The surface this antibody covers is a patchwork of helix, strand and loop, where aromatic and aliphatic side chains lie among polar and charged ones. It belongs to a PTS EIIA type-1 domain-containing protein from Idiomarina, and the binder is an Fv, made of paired heavy and light variable domains.

Target sequence: MPAFSLLAPCSGRLVDSSHHPSPLIRAHWLGRTTCIDVSSNQLLAPTAAKVDYVSPAGNFIHLLSSQHGRIMLFLGAYEQSTKIPAIQRHISSGNEVERGAPLLSLNQTLLRQQTNLYNLMAVILQPNIEFDTLTLRNSGAVTALESELVIQKDVS

Starting design: VH: QVQLQQSGPRLVRPSQTLSLTCAISGDSITTNGTEWSWIRQSPSRGLEWLGRTIFVFIWLNKYAVSVESRITVNPDTSRNQFTLQLNSVTPEDTALYYCARSHFGYGDEEFKAYWGQGTLVTVSS VL: QSALTQPASVSGSPGQSITISCTGTSSEVENLEYVHWYQQHPDKAPKVLLYETSKRASGVSSRFSGSKSGNTASLTISGLQAEDQADYHCQSYTRYARLVFGGGTKLTVL

The predicted pose of the binder on its target:
């Protein structure tokens, strides 16, 4: 395993953050970001972490990992919703999760009936300072918990 | 109508803490996707972003590298305001200080920004 | 040192076109697709002129346009008018989600 390994939390196709409709995501204002056009029916914990916060609808999840720092998983828009029919939450704020723990169940038929914004999962990192050599992948297919999201550049 | 009203001292002595307050009317500080920033302006350095807090379901802070060891930006939801604290000031911190609200439009929505009136702060003995 | 470089001043006569550049000078400034431009008249706070490189804020004349090429963004003012005399600031983001302003450009209308 590379010294820093972060697996995809869901399956789909990576999309560069420059294509996200939210300027917060495009400009990396929340952190270094890659996006997944989601095709799987679950969102899984990409690493062992504490769930610091999950929104009532489940579309925003803030994870604290001692290994990876802060990880935010943001499906769709930042506008408030109390419930999204396509999303079933499996976690609450304050929970601790292992890598691979189910976070959400997703109904792809219902997600596709929303705006295209609800199909795009932003994976946002605020890593520790020693991670300056890391680059997030921004293209290609990913499989949940099998595909790496991070390319570690050689220092020269 | 969104308005930002600044308050705080105009004169601070070196080594002290500069504290400024920005009170918001016409909007809630917890409006999701809204950035609350401090920016200062001086003739020698122009506009300089100091830091912000943003509410995206939770509060997320970020600070400029040049001040990150000395700065805190705090939201206060009960008073609908946010504050700047800048520790250990020197005369180089003399500047016109602005608070600002930026709302990031969704999809094709327009980016909008509202600025406070500005507070000229002098740091000298 | 600022990660964005602007010329300190530019000038033009009424009716002319002028261009103000904003160049990323640091490896921390990734991709200039998200440059904002602010206009600031004396004794006033800056106001948004262009956002996301080329999009005009509401009420901004089509005489103002923006573009980018490589690591340089440009603000162009065509049909220069006396009211355009102001300071102009570019702003972008670092790869660590920090904001950065250019040094500012004073436009003088002759």
């Amino acid at each position: 395993m590379p010294a820093f390994s972060l697996l995809a939390p869901c399956s789909g196709r990576l999309v560069d953050s420059s294509h996200h409709p939210s300027p917060l995501i495009r400009a990396h204002w929340l952190g270094r970001t890659t996006c997944i056009d989601v095709s799987s029916n679950q969102l899984l914990a990409p690493t062992a972490a504490k769930v610091d916060y999950v929104s009532p609808a489940g579309n925003f999840i803030h994870l604290l990992s001692s290994q990876h720092g802060r990880i935010m998983l943001f499906l769709g828009a930042y506008e408030q919703s109390t419930k999204i029919p396509a999303i079933q939450r499996h976690i609450s704020s304050g929970n601790e999760v292992e890598r691979g723990a189910p976070l959400l169940s997703l109904n792809q038929t219902l997600l596709r009936q929303q705006t295209n914004l609800y199909n795009l999962m932003a994976v946002i990192l605020q890593p520790n300072i020693e991670f300056d050599t890391l680059t997030l992948r921004n293209s290609g297919a990913v499989t949940a918990l099998e595909s790496e999201l991070v390319i570690q550049k050689d220092v020269s | 109508q969104v308005q930002l009203q600044q308050s705080g001292p105009r004169l601070v002595r070196p080594s002290q803490t500069l504290s400024l307050t920005c009170a918001i009317s016409g909007d809630s500080i917890t409006t999701n996707g809204t950035e609350w920033s401090w920016i200062r302006q001086s003739p020698s350095r122009g506009l300089e972003w100091l830091g912000r807090t943003i509410f995206v379901f939770i509060w997320l802070n970020k600070y400029a590298v040049s001040v990150e060891s000395r700065i805190t930006v705090n939201p206060d939801t009960s008073r609908n305001q946010f504050t700047l604290q800048l520790n250990s000031v020197t005369p180089e911190d003399t500047a016109l200080y602005y608070c600002a609200r930026s709302h990031f439009g969704y999809g094709d929505e327009e980016f909008k920004a509202y600025w406070g009136q500005g507070t000229l702060v002098t740091v000298s003995s | 040192q600022s990660a964005l470089t602007q010329p300190a001043s530019v000038s033009g006569s009424p009716g002319q076109s002028i261009t103000i550049s904003c160049t990323g000078t640091s490896s921390e400034v990734e991709n200039l697709e998200y440059v904002h431009w602010y206009q600031q008249h004396p004794d006033k706070a800056p106001k948004v002129l262009l956002y996301e490189t080329s999009k005009r804020a509401s009420g901004v004349s089509s005489r103002f346009s923006g573009s980018k090429s490589g690591n340089t963004a440009s603000l162009t003012i065509s049909g220069l008018q006396a009211e355009d005399q102001a300071d102009y600031h570019c702003q972008s983001y670092t790869r660590y989600a920090r904001l950065v302003f250019g040094g500012g450009t004073k436009l003088t209308v002759l």

Every structure and outcome here is a computed prediction, untested by experiment. Residues are numbered sequentially along each chain, and binder positions are marked heavy or light. Each variant is built on and compared with the current lead, which at first is the starting design.

## Variant 1: light A97Q

The light A97Q variant is likely to bind the target more avidly than the starting design. Light Ala97, in CDR-L3, only grazes the target loop from His28 to Gly31. The longer glutamine lies against target Trp29, Leu30 and Gly31, and nearby light Arg95 gains a salt bridge to target Asp132. A closer fit along this loop probably explains the gain, and the variant becomes the current lead.

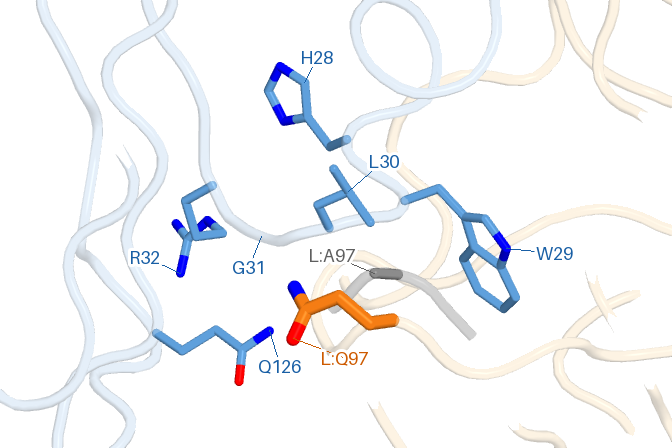
Light A97Q, with the old side chain in gray, the new one in orange and target residues including Trp29, Leu30 and Gly31 in blue. These views use one predicted model apiece and draw its polar contacts as dashes; a bond that most other predictions lack is treated as absent in the text.

## Variant 2: heavy R52I + F57I

Heavy R52I + F57I is predicted to produce far looser binding than the current lead. Both positions are in CDR-H2. Heavy Arg52 rests against target Trp29 and hydrogen bonds to its backbone, while heavy Phe57 sits in an aromatic patch that includes target Tyr53, Phe60, Phe74 and Tyr78.

The variant cannot be placed reliably on the target, so its contacts are unknown. Isoleucine offers neither arginine's hydrogen-bonding group nor phenylalanine's broad ring, and either loss could be responsible. Both substitutions are dropped.

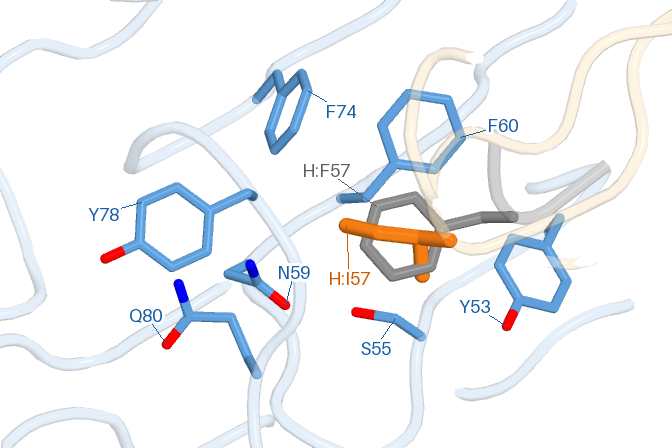
Heavy F57I with target residues including Tyr53, Phe60, Phe74 and Tyr78.

## Variant 3: light Y93F

The light Y93F form is expected to grip the target about as tightly as the current lead. In CDR-L3, light Tyr93 touches target Ala27 and Trp29, and phenylalanine keeps only the tryptophan contact. The hydroxyl and the contact with Ala27 therefore seem to add little. The lead is unchanged.

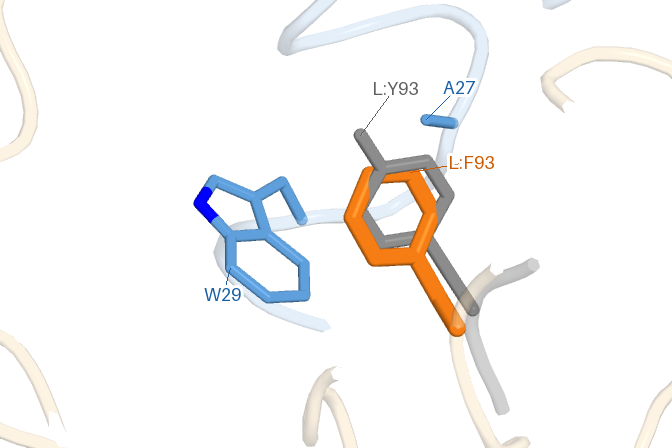
Light Y93F beside target Ala27 and Trp29.

## Variant 4: light Q97G

After light Q97G, the binder is predicted to bind more loosely. Where glutamine fits along target Trp29, Leu30 and Gly31, glycine only brushes His28 and Trp29. Heavy Glu35 also loses its hydrogen bond to target Trp29, and CDR-H3 gives up some packing, although CDR-H2 gains some.

Both alanine and glycine fall short of glutamine, which suggests that this position needs enough side chain to reach the loop. Light Gln97 stays.

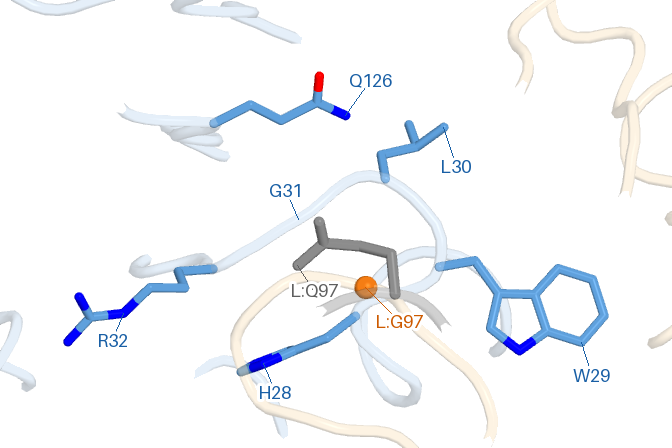
Light Q97G with the target stretch from His28 to Arg32.

## Variant 5: heavy T30S + W36D

The predicted outcome of heavy T30S + W36D is better engagement of the target. Neither original CDR-H1 residue makes a lasting contact. Afterward, heavy Ser30 just reaches target Gln80, and heavy Asp36 remains uninvolved.

The new packing appears in CDR-H2, where heavy Ile54 meets target Trp29 and Leu30, and heavy Val56 meets target Phe60. The pair may work indirectly by changing how the loops settle, but neither substitution can be credited alone. Both are carried forward.

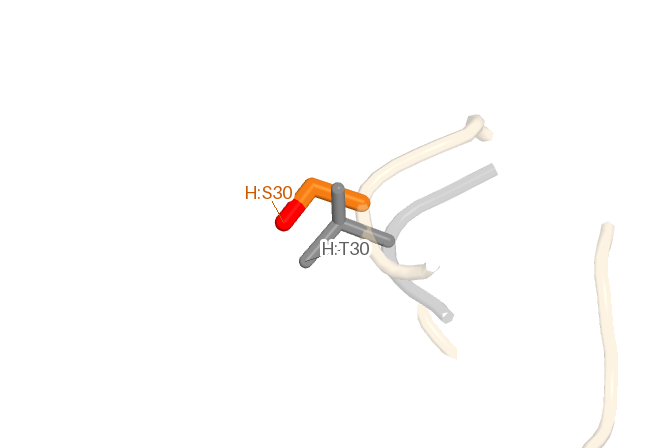
Heavy T30S, with no target residue near enough to be drawn.

## Variant 6: heavy G33E + G107L

The heavy G33E + G107L variant is expected to bind less avidly than the current lead. In CDR-H1, heavy Gly33 skims target Leu24 and Tyr78, whereas glutamate presses against both and hydrogen bonds to target Ser22. In CDR-H3, heavy Leu107 keeps glycine's backbone hydrogen bond to target Pro21 and adds packing against Pro21 and Leu117.

Elsewhere, heavy Asn32 and Arg52 lose their hydrogen bonds to the backbones of target Tyr78 and Trp29, respectively, and Asn32 parts from target Gln80. The added bulk may displace neighbors whose interactions matter more than the new ones. Neither substitution is kept.

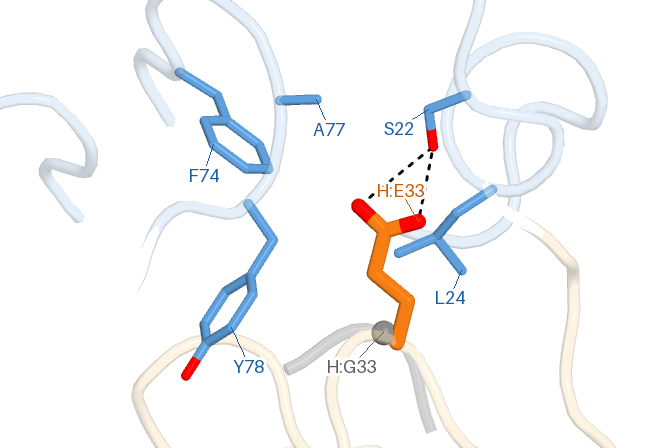
Heavy G33E with target residues including Ser22, Leu24 and Tyr78.

## Variant 7: light Y96G

Compared with the current lead, light Y96G produces roughly equivalent predicted binding. Light Tyr96, in CDR-L3, has only a glancing contact with target Asp132, and glycine has no steady contact at all. The ring appears to contribute little here, and the lead stays as it is.

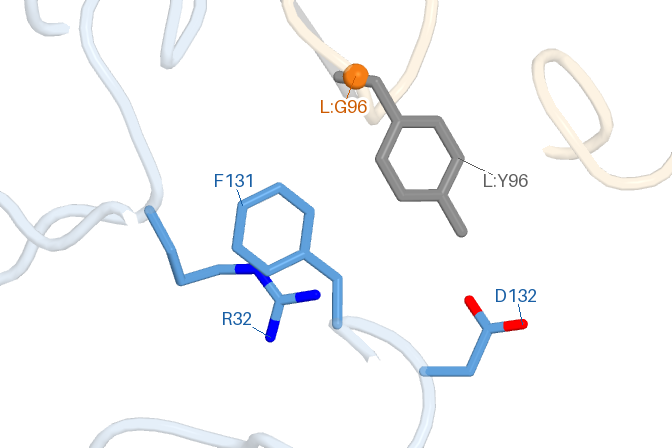
Light Y96G near target Arg32, Phe131 and Asp132.

## Variant 8: heavy N32S

The heavy N32S form is predicted to grip the target less tightly. Heavy Asn32, in CDR-H1, hydrogen bonds to the backbone of target Tyr78 and leans on Tyr78 and Gln80. Serine preserves both interactions with Tyr78 and trades the packing against Gln80 for a hydrogen bond.

These contacts do not readily explain the loss, though the larger amide may fill the space better. The lead keeps asparagine.

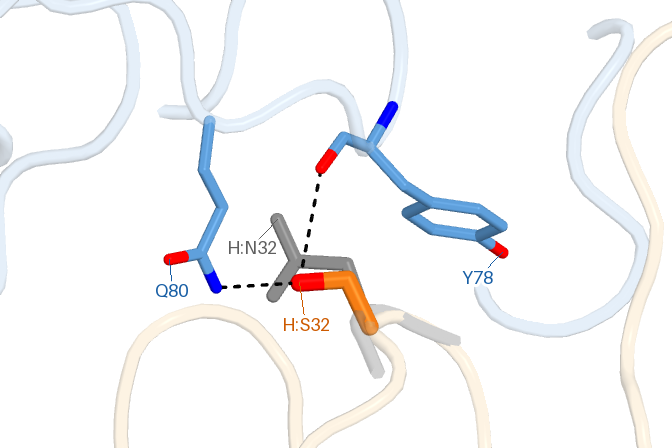
Heavy N32S beside target Tyr78 and Gln80.

## Variant 9: heavy I58K + light Y93N

After heavy I58K + light Y93N, the binder is expected to bind much as before. Heavy Ile58, in CDR-H2, touches target Tyr53, Phe60 and His62, while lysine retains only Tyr53. Light Asn93 stays against target Trp29, as tyrosine does, and adds a hydrogen bond to the backbone of target His28.

Light Gln97 also reaches target Gln126, but heavy Arg52 loses its bond to target Trp29, and heavy Ile54 leaves target Trp29 and Leu30. Gains and losses may cancel, and the pair is not adopted.

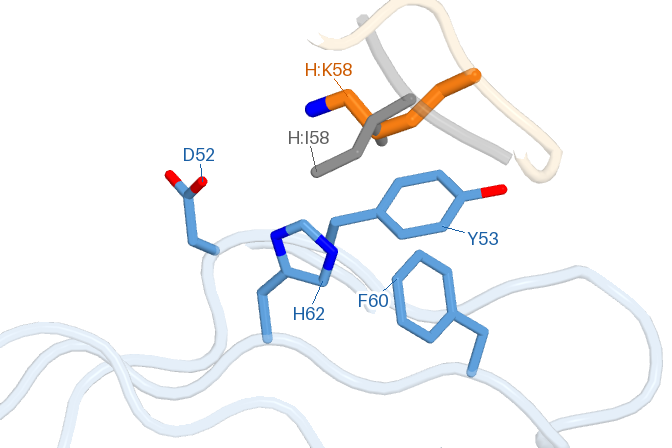
Heavy I58K with target Asp52, Tyr53, Phe60 and His62.

## Variant 10: light Y93L

For light Y93L, the computed outcome is an improvement in target engagement. Leucine sits against target Trp29 just as tyrosine does, while heavy Glu35 loses its packing against that tryptophan, so the contacts alone do not account for the gain.

Since phenylalanine makes no clear difference here, a compact, branched hydrophobic side chain may simply fit the indole better than another ring does. This variant becomes the current lead.

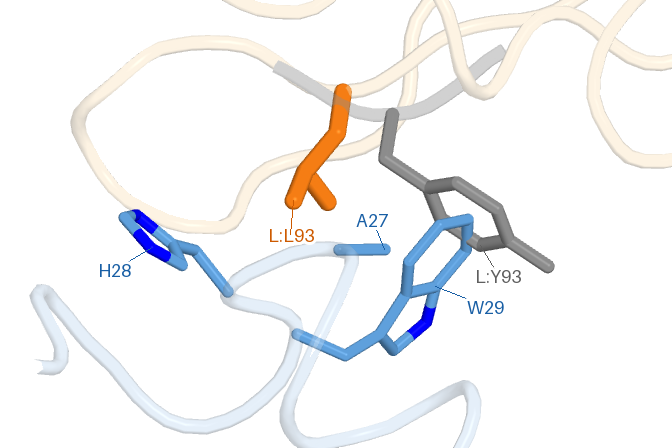
Light Y93L beside target Ala27, His28 and Trp29.

## Variant 11: light Y34H

The light Y34H variant is predicted to bind about as well as the current lead. Light Tyr34, in CDR-L1, lies against the helical target residues Arg26 and Ala27. The smaller histidine reaches only Ala27, while heavy Tyr106 picks up target Leu117. Packing against Arg26 looks dispensable, and the lead is unchanged.

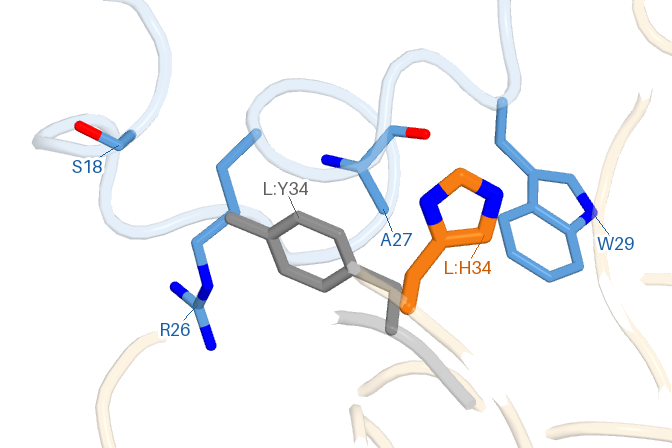
Light Y34H with target Ser18, Arg26, Ala27 and Trp29.

## Variant 12: light Y34E

Light Y34E produces modelled binding on a par with the current lead. Glutamate gives up tyrosine's contact with target Arg26, forming no salt bridge despite the opposite charge, and scarcely meets target Ala27. Together with the histidine result, this points to a tolerant position. Tyrosine is retained.

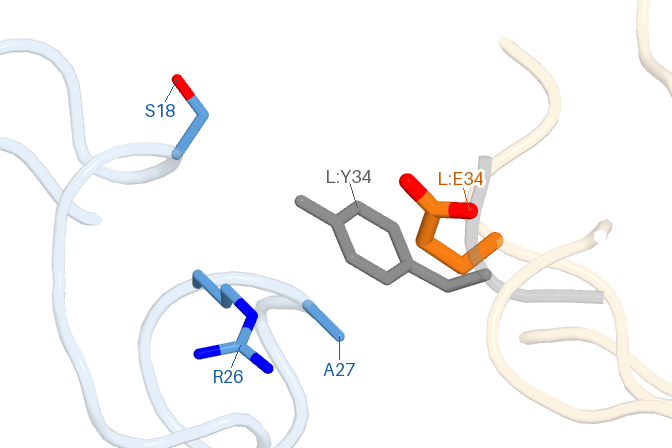
Light Y34E near target Ser18, Arg26 and Ala27.

## Variant 13: heavy F104L + G107I

The heavy F104L + G107I form is expected to hold the target about as tightly as the current lead. In CDR-H3, heavy Phe104 covers target Pro23, Leu24 and Trp29, and leucine keeps the latter two. Heavy Ile107 exchanges glycine's backbone hydrogen bond to target Pro21 for contact with target Ala77 and Tyr118.

Heavy Glu35 loses its hydrogen bond to target Trp29, and heavy Ile54 slips off target Leu24 and Leu30. The new hydrophobic contacts may offset these losses. Neither substitution is carried forward.

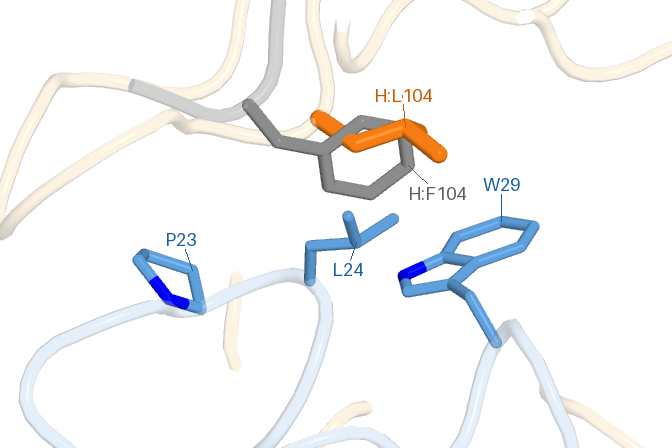
Heavy F104L with target Pro23, Leu24 and Trp29.

## Variant 14: light R95H

After light R95H, predicted binding stays about the same. Light Arg95, in CDR-L3, forms a salt bridge with target Asp132 but also sits near the positive charge of target Arg32. Histidine loses the bridge and instead hydrogen bonds to Arg32. Removing an attraction and a repulsion together plausibly evens out, and the lead keeps arginine.

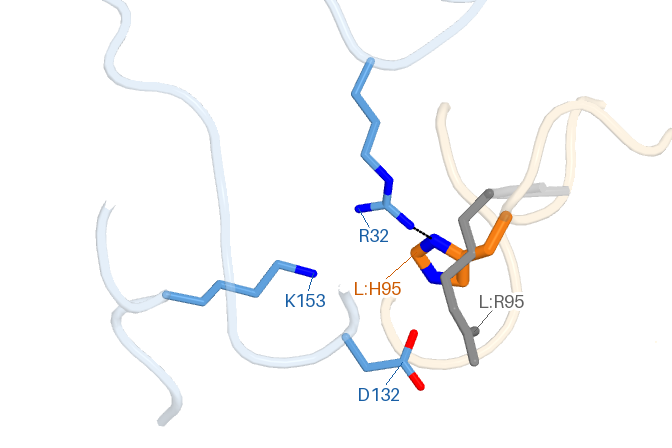
Light R95H near target Arg32, Asp132 and Lys153.

## Variant 15: heavy F55L

The predicted outcome of heavy F55L is essentially no change in engagement. Neither side chain makes a lasting target contact from this CDR-H2 position, which probably explains the tolerance. Elsewhere, heavy Glu35 gains packing against target Trp29 as heavy Ile54 loses it, and heavy Phe57 reaches target Tyr78. The substitution is not kept.

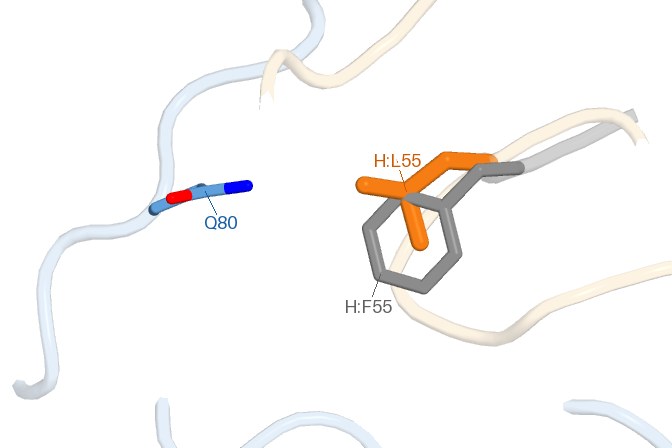
Heavy F55L with target Gln80.

## What the target wants

The best design combines heavy T30S + W36D with light Y93L + A97Q, and it is predicted to bind far better than the start.

Final design: VH: QVQLQQSGPRLVRPSQTLSLTCAISGDSISTNGTEDSWIRQSPSRGLEWLGRTIFVFIWLNKYAVSVESRITVNPDTSRNQFTLQLNSVTPEDTALYYCARSHFGYGDEEFKAYWGQGTLVTVSS VL: QSALTQPASVSGSPGQSITISCTGTSSEVENLEYVHWYQQHPDKAPKVLLYETSKRASGVSSRFSGSKSGNTASLTISGLQAEDQADYHCQSLTRYQRLVFGGGTKLTVL

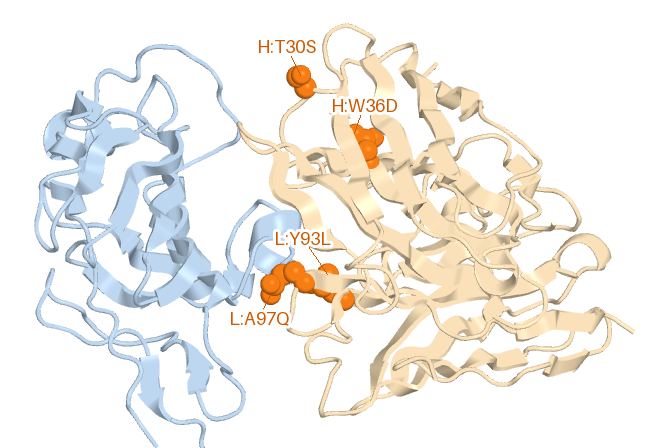
The whole final complex, with the target in pale blue, the binder in pale orange and side chains that differ from the start as orange spheres.

The predictions favor a binder that surrounds target Trp29. Heavy Ile54 and Phe104 and light Leu93 and Leu99 supply hydrophobic contact, heavy Glu35 and Arg52 supply hydrogen bonds, and light Gln97 extends along the adjoining loop. Leucine is preferred to an aromatic ring at light 93, and glutamine to a very small residue at light 97.

A second hydrophobic cluster, heavy Val56, Phe57 and Ile58, covers the strands around target Tyr53 and Phe60. Heavy Asn32 and Tyr106 meet target Tyr78, with asparagine favored over serine at heavy 32. Heavy Ser30 and Asp36 are favored as a pair despite making almost no contact, while light 34, 95 and 96 and heavy 55 tolerate the replacements tried.

The predictions argue against shrinking light Gln97 or heavy Asn32 and against pairing glutamate at heavy 33 with leucine at heavy 107. Above all, they argue against replacing heavy Arg52 and Phe57 together with isoleucine.